Interviewer: The site on this target, precorrin-6x reductase, includes a lone tryptophan, set in a helix beside an arginine. Here are the sequences.

Target: MSAILMHRRTNRQIHVLVFAGTGEGPALVAALAQAGRDVSVSVVTEAAARAYRSADLNTVHVGSFRSVEDLSAHCLAHAVDAVVDATHPFALLISAQLHQVCSHLSLPLVRFERPGWTAPQTSLLSGVDAFAQQSLHGHRVLLALGARHLAAATQAGRAAGAIVKARVLPTPAAIRLAGAAGLSGDNLAVLRPLSGMRPGAVEAALCRRWAITDVLCRQSGGVADALWSTLSESLGFHLWKVKRPSPPDTVPVVQSPQELLACLDGLLV

Starting binder: MIENPTEEDIREAFRRLGLEELLPAALAQFEADLPGLAVSPSDNPNNPDDVRGLRYTKDPDGTARFRLLDPDTGEFVDILVSS

How does the binder meet that site?

Designer: Its second helix lies against target P170, T171, P172 and I175, and a loop leads into a strand that pairs with the target's backbone at V190. The tryptophan, W210, belongs to another target helix. Every structure and outcome here is a prediction, with no affinity measurement behind it.

Interviewer: Take the binder edit L34V. What does the leucine touch?

Designer: L34 sits in the loop and rests on target I175. With valine, the design is predicted to bind better. V34 keeps I175 and adds G179, while binder L37 gains target R209 and binder V39 gains L191 and V202. The shorter side chain may let the neighbouring strand settle closer. This design becomes the parent sequence, the basis for editing and comparison.

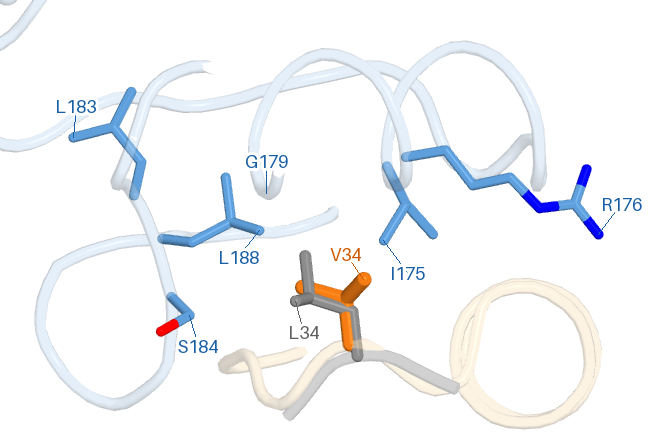
Binder edit L34V near target I175, G179 and L183, with the old side chain gray, the new one orange and target residues blue. Throughout, dashed lines are the polar contacts of just the one model drawn; only those that persist from model to model count as bonds in the text.

Interviewer: What about P35S, next door?

Designer: The backbone of this loop proline hydrogen-bonds to the backbone of target G185. The predicted effect is strongly negative, and no reliable binding arrangement emerges. Serine could make the same bond, so I suspect the loop misses the stiffness of the proline ring.

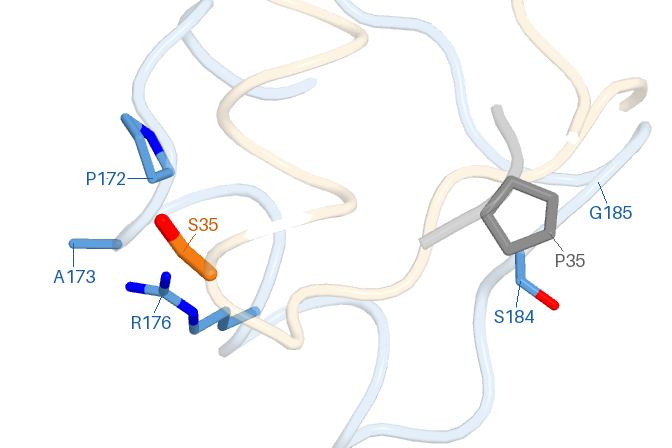
P35S overlaid on the parent pose, near target R176, S184 and G185.

Interviewer: And F30L?

Designer: F30 is in the second helix and has no lasting contact with the target. The modelled interaction gets stronger. Leucine makes no lasting contact either, so the interface offers no explanation, though the binder's own packing might change. F30L joins L34V in the parent sequence.

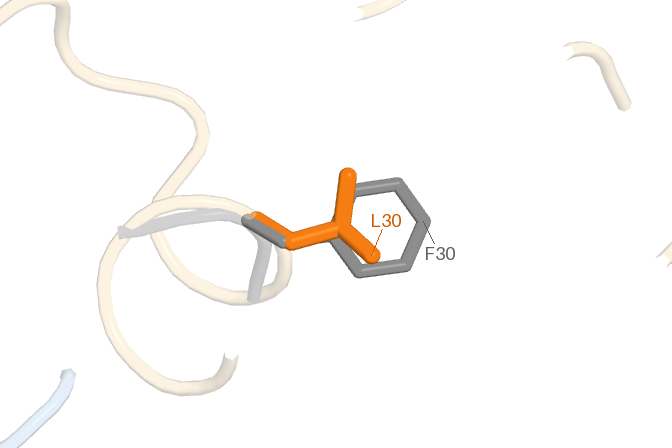
F30L, with no target residue close enough to draw.

Interviewer: How does P35A fare?

Designer: It replaces the proline bonded to target G185 with a small nonpolar residue. This design is predicted to bind much worse, and its placement is uncertain. Alanine lacks serine's hydroxyl, so polarity is an unlikely culprit and the missing ring a more plausible one.

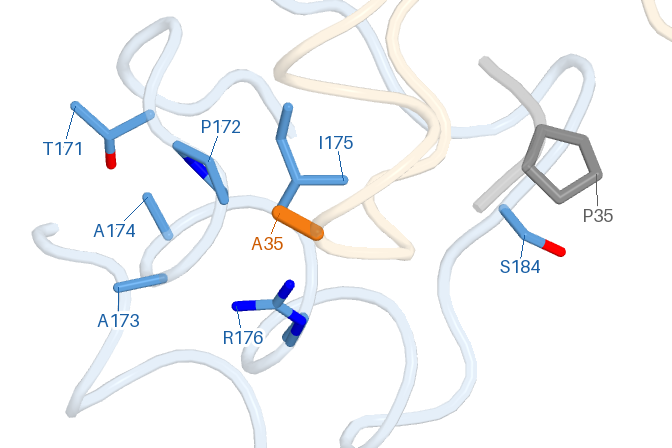
P35A overlaid on the parent pose, near target P172, R176 and S184.

Interviewer: What happens with V34Q?

Designer: In the parent sequence, this loop valine touches target I175, G179 and S184. The modelled interaction gets far weaker. Glutamine still reaches I175 and G179 but loses S184. With valine ahead of both leucine and glutamine, the spot seems to favor something compact and nonpolar. A long side chain ending in an amide would need hydrogen-bond partners to offset its burial.

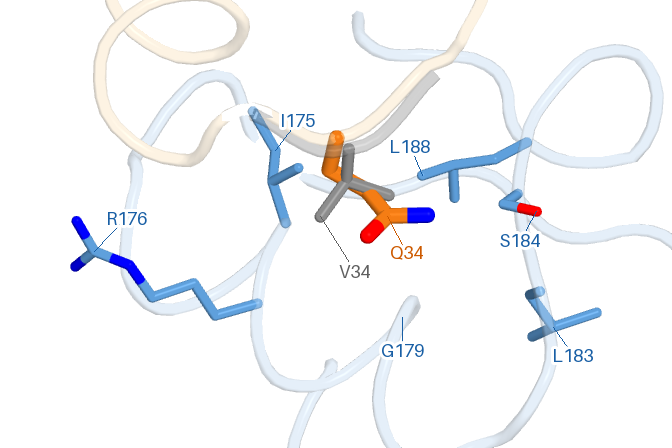
V34Q near target I175, G179 and S184.

Interviewer: And V39R, in the first strand?

Designer: V39 pairs with target V190 through its backbone and nestles against L191 and V202. Here the predicted effect is large and negative. The binder shifts position, and R39 holds no stable contact. A long, charged side chain probably cannot occupy that hydrophobic patch without disrupting the strand pairing.

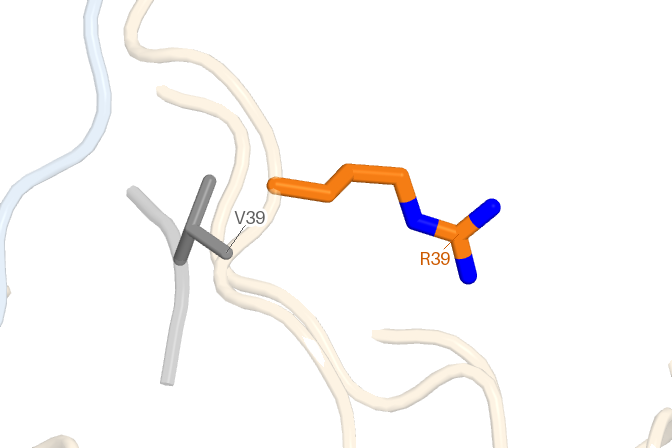
V39R with the parent binder overlaid on the new pose, and no target residue close enough to draw.

Interviewer: What does P35H do?

Designer: It puts an aromatic side chain at the loop position that bonds to target G185. The design is predicted to bind far worse, with no trustworthy pose. Serine, alanine and histidine differ in size and polarity, but none ties back into the backbone as proline does, which supports the idea that loop shape matters.

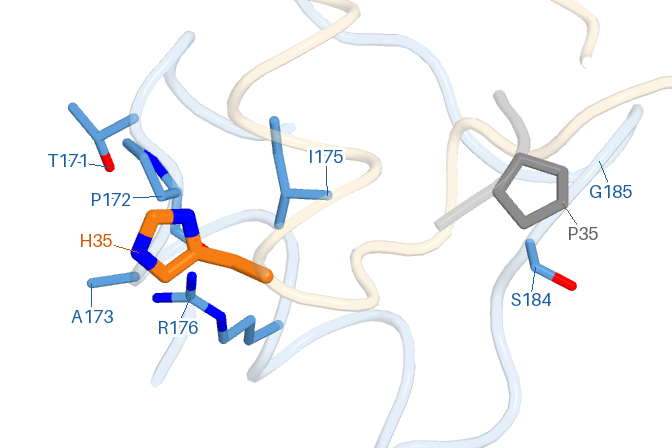
P35H overlaid on the parent pose, near target P172, R176 and G185.

Interviewer: What about reversing a charge with E31R?

Designer: E31, in the second helix, leans on target P172 and has both a salt bridge and a backbone hydrogen bond with R176. The modelled interaction weakens sharply, and the binder finds no dependable position. The likely cause is that an attraction to R176 becomes a repulsion.

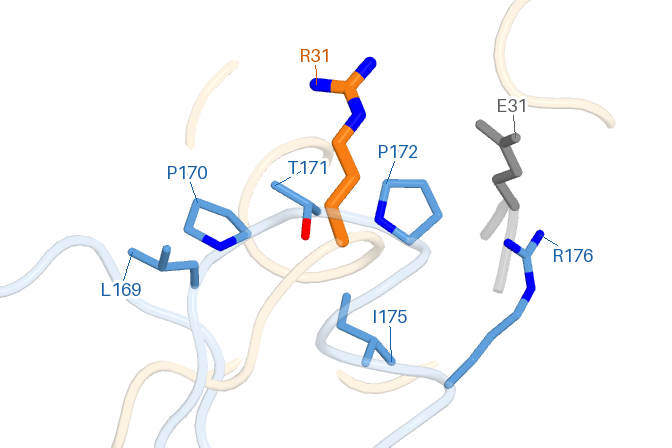
E31R overlaid on the parent pose, near target P172, I175 and R176.

Interviewer: And P24R, earlier in that helix?

Designer: P24 only grazes target P170. The predicted effect is strongly negative, leaving no convincing complex. Such a light contact doesn't explain that. The proline may help shape this end of the helix, or added positive charge may be unwelcome at an arginine-rich site.

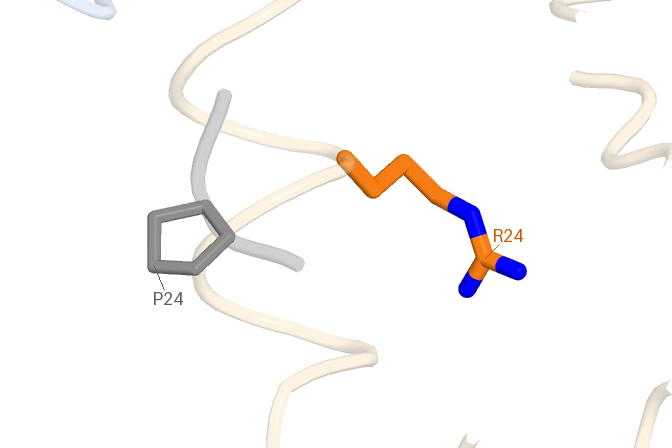
P24R overlaid on the parent pose, with no target residue close enough to draw.

Interviewer: How about A25K?

Designer: This helix alanine lies against target V190. With lysine, the design is predicted to bind much worse, and the pose is unresolved. A space suited to a methyl group beside a valine probably has neither room for lysine nor a partner for its charge.

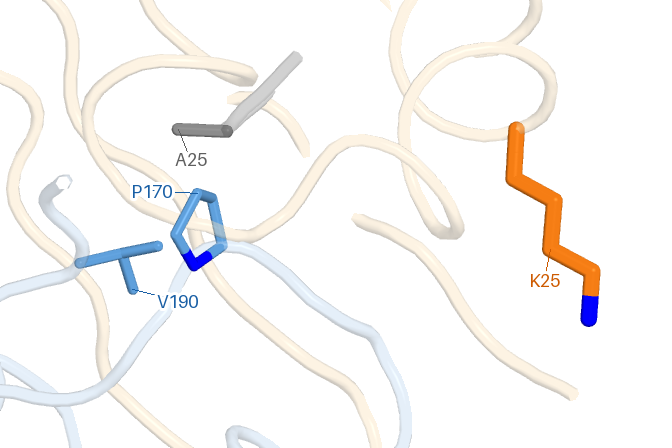
A25K overlaid on the parent pose, near target P170 and V190.

Interviewer: What comes of A28T?

Designer: A28, one helical turn along, fits against target P170, T171 and P172. The modelled interaction gets much weaker. Threonine keeps P172 and picks up I175 but loses P170 and T171, and binder A25 and Q29 both come off target V190. Even a small branch seems enough to lever the helix out of its close fit.

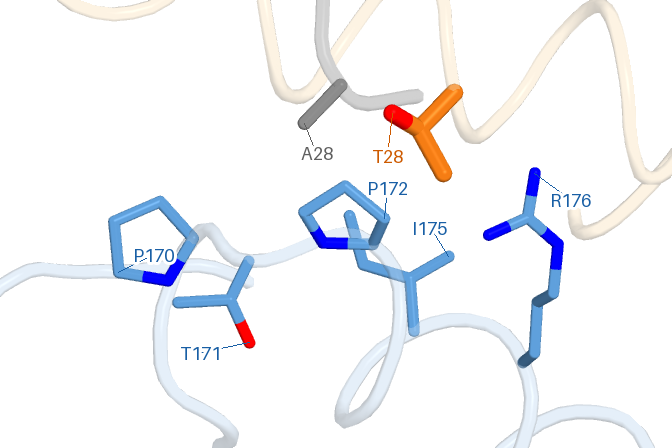
A28T near target P170, T171, P172 and I175.

Interviewer: And A32W?

Designer: A32 is on the same helix face, touching target P172 and I175. The predicted effect is heavily negative. Tryptophan contacts R176 instead, and the helix is reseated: binder A25 moves from target V190 to P170, A28 trades P170 and T171 for I175, and Q29 gains I175. The large ring apparently cannot fit where alanine does.

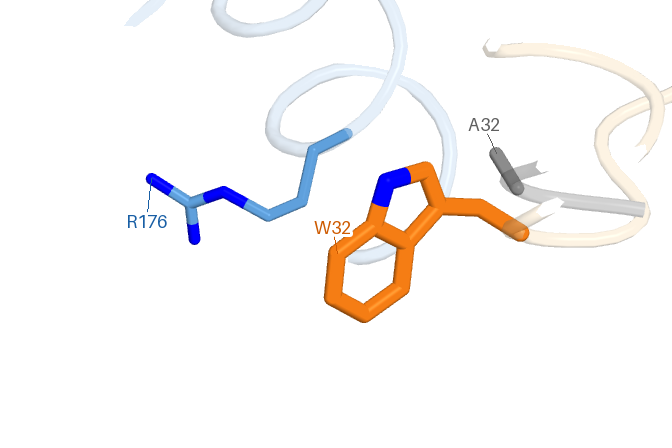
A32W near target R176, with the parent binder overlaid on the new pose.

Interviewer: What about Q29L?

Designer: Q29 also sits in the second helix, against target V190. This design is predicted to bind better. Leucine touches both V190 and I175, and binder L37 gains target W210, although V34 loses G179. A hydrocarbon side chain plausibly suits the space between two hydrophobic residues better than an amide does. Q29L goes into the parent sequence.

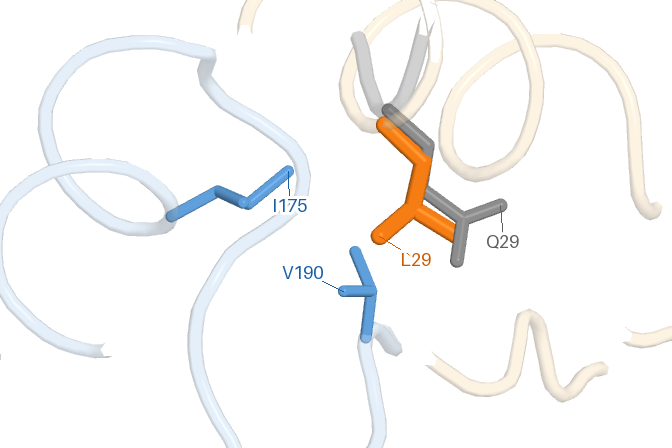
Q29L beside target I175 and V190.

Interviewer: How does E12A compare?

Designer: E12 is in the first helix, with no persistent target contact. The predicted effect is roughly neutral. Alanine has none either, so this charge seems to matter little, and the parent sequence keeps E12.

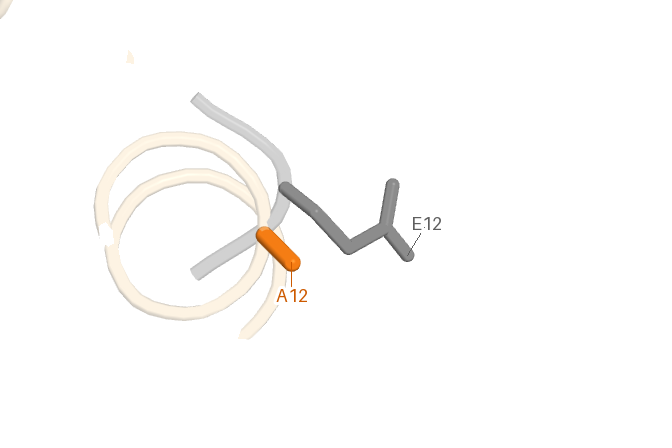
E12A, with no target residue close enough to draw.

Interviewer: And D9E?

Designer: D9, also in the first helix, doesn't engage the target in any sustained way. The modelled interaction is essentially unchanged. Glutamate preserves the charge and still finds no partner on the target, so little difference would be expected. D9 stays.

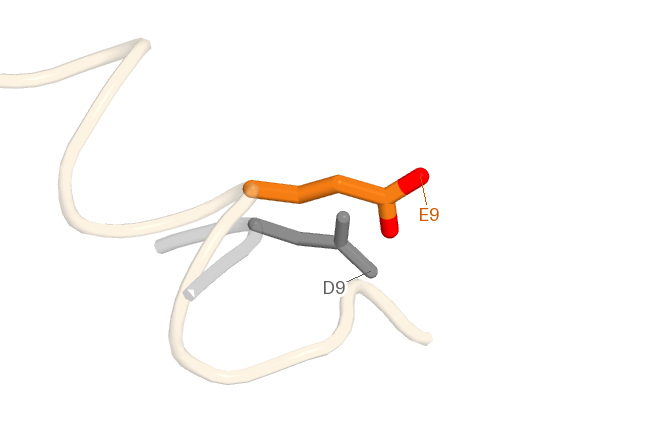
D9E, with no target residue close enough to draw.

Interviewer: What happens with L37Y?

Designer: L37, in the first strand, makes backbone hydrogen bonds with target L188 and V190 and rests on A189 and W210. The design is predicted to bind about as well as the parent sequence. Tyrosine keeps all of that and also packs against and hydrogen-bonds to R209. The added bond may simply replace one to water. The edit is not carried forward.

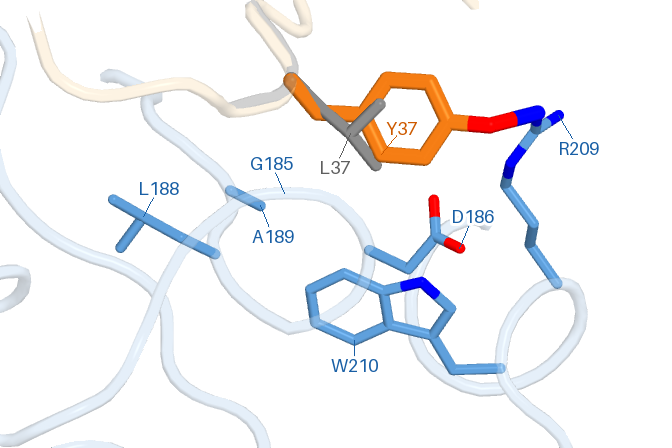
L37Y near target L188, A189, R209 and W210.

Interviewer: Which design comes out best overall?

Designer: The one carrying L34V, F30L and Q29L. It is predicted to bind far better than the starting binder, with a confidently modelled interface.

Its sequence is: MIENPTEEDIREAFRRLGLEELLPAALALLEADVPGLAVSPSDNPNNPDDVRGLRYTKDPDGTARFRLLDPDTGEFVDILVSS

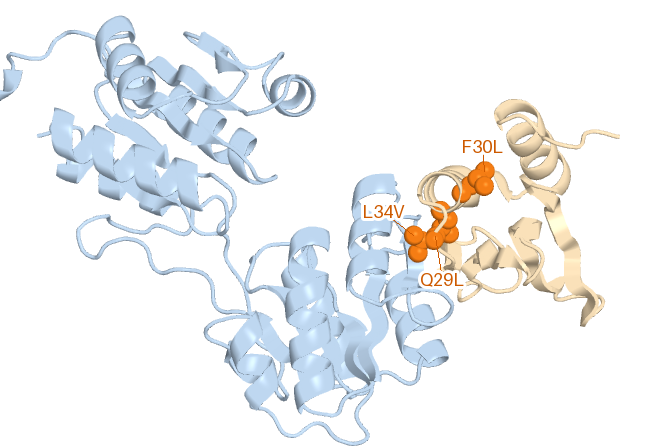
The whole final complex, with the target pale blue, the binder pale orange and side chains that differ from the start as orange spheres.

Interviewer: So what does this target want from a binder?

Designer: The predictions favor a close-fitting helix, a constrained loop and a paired strand. In the binder's helix, alanines at 25, 28 and 32 suit target V190, the P170 to P172 stretch and I175. Leucine at 29 spans I175 and V190, and glutamate at 31 faces R176. P24 and L30 are favored too, for reasons the contacts leave unclear.

The loop does best with compact, nonpolar V34 against I175, and with P35 at G185. The strand pairs with target L188 and V190, accepting leucine or tyrosine at 37 beside W210 and favoring valine at 39 against L191 and V202. Binder P41 and V51 also rest on V202, while D49 and R55 form salt bridges with target R198 and D186, though no edit tests those positions.

The predictions argue against enlarging the interface alanines, replacing P35, putting glutamine at 34, or introducing positive side chains at 24, 25, 31 or 39.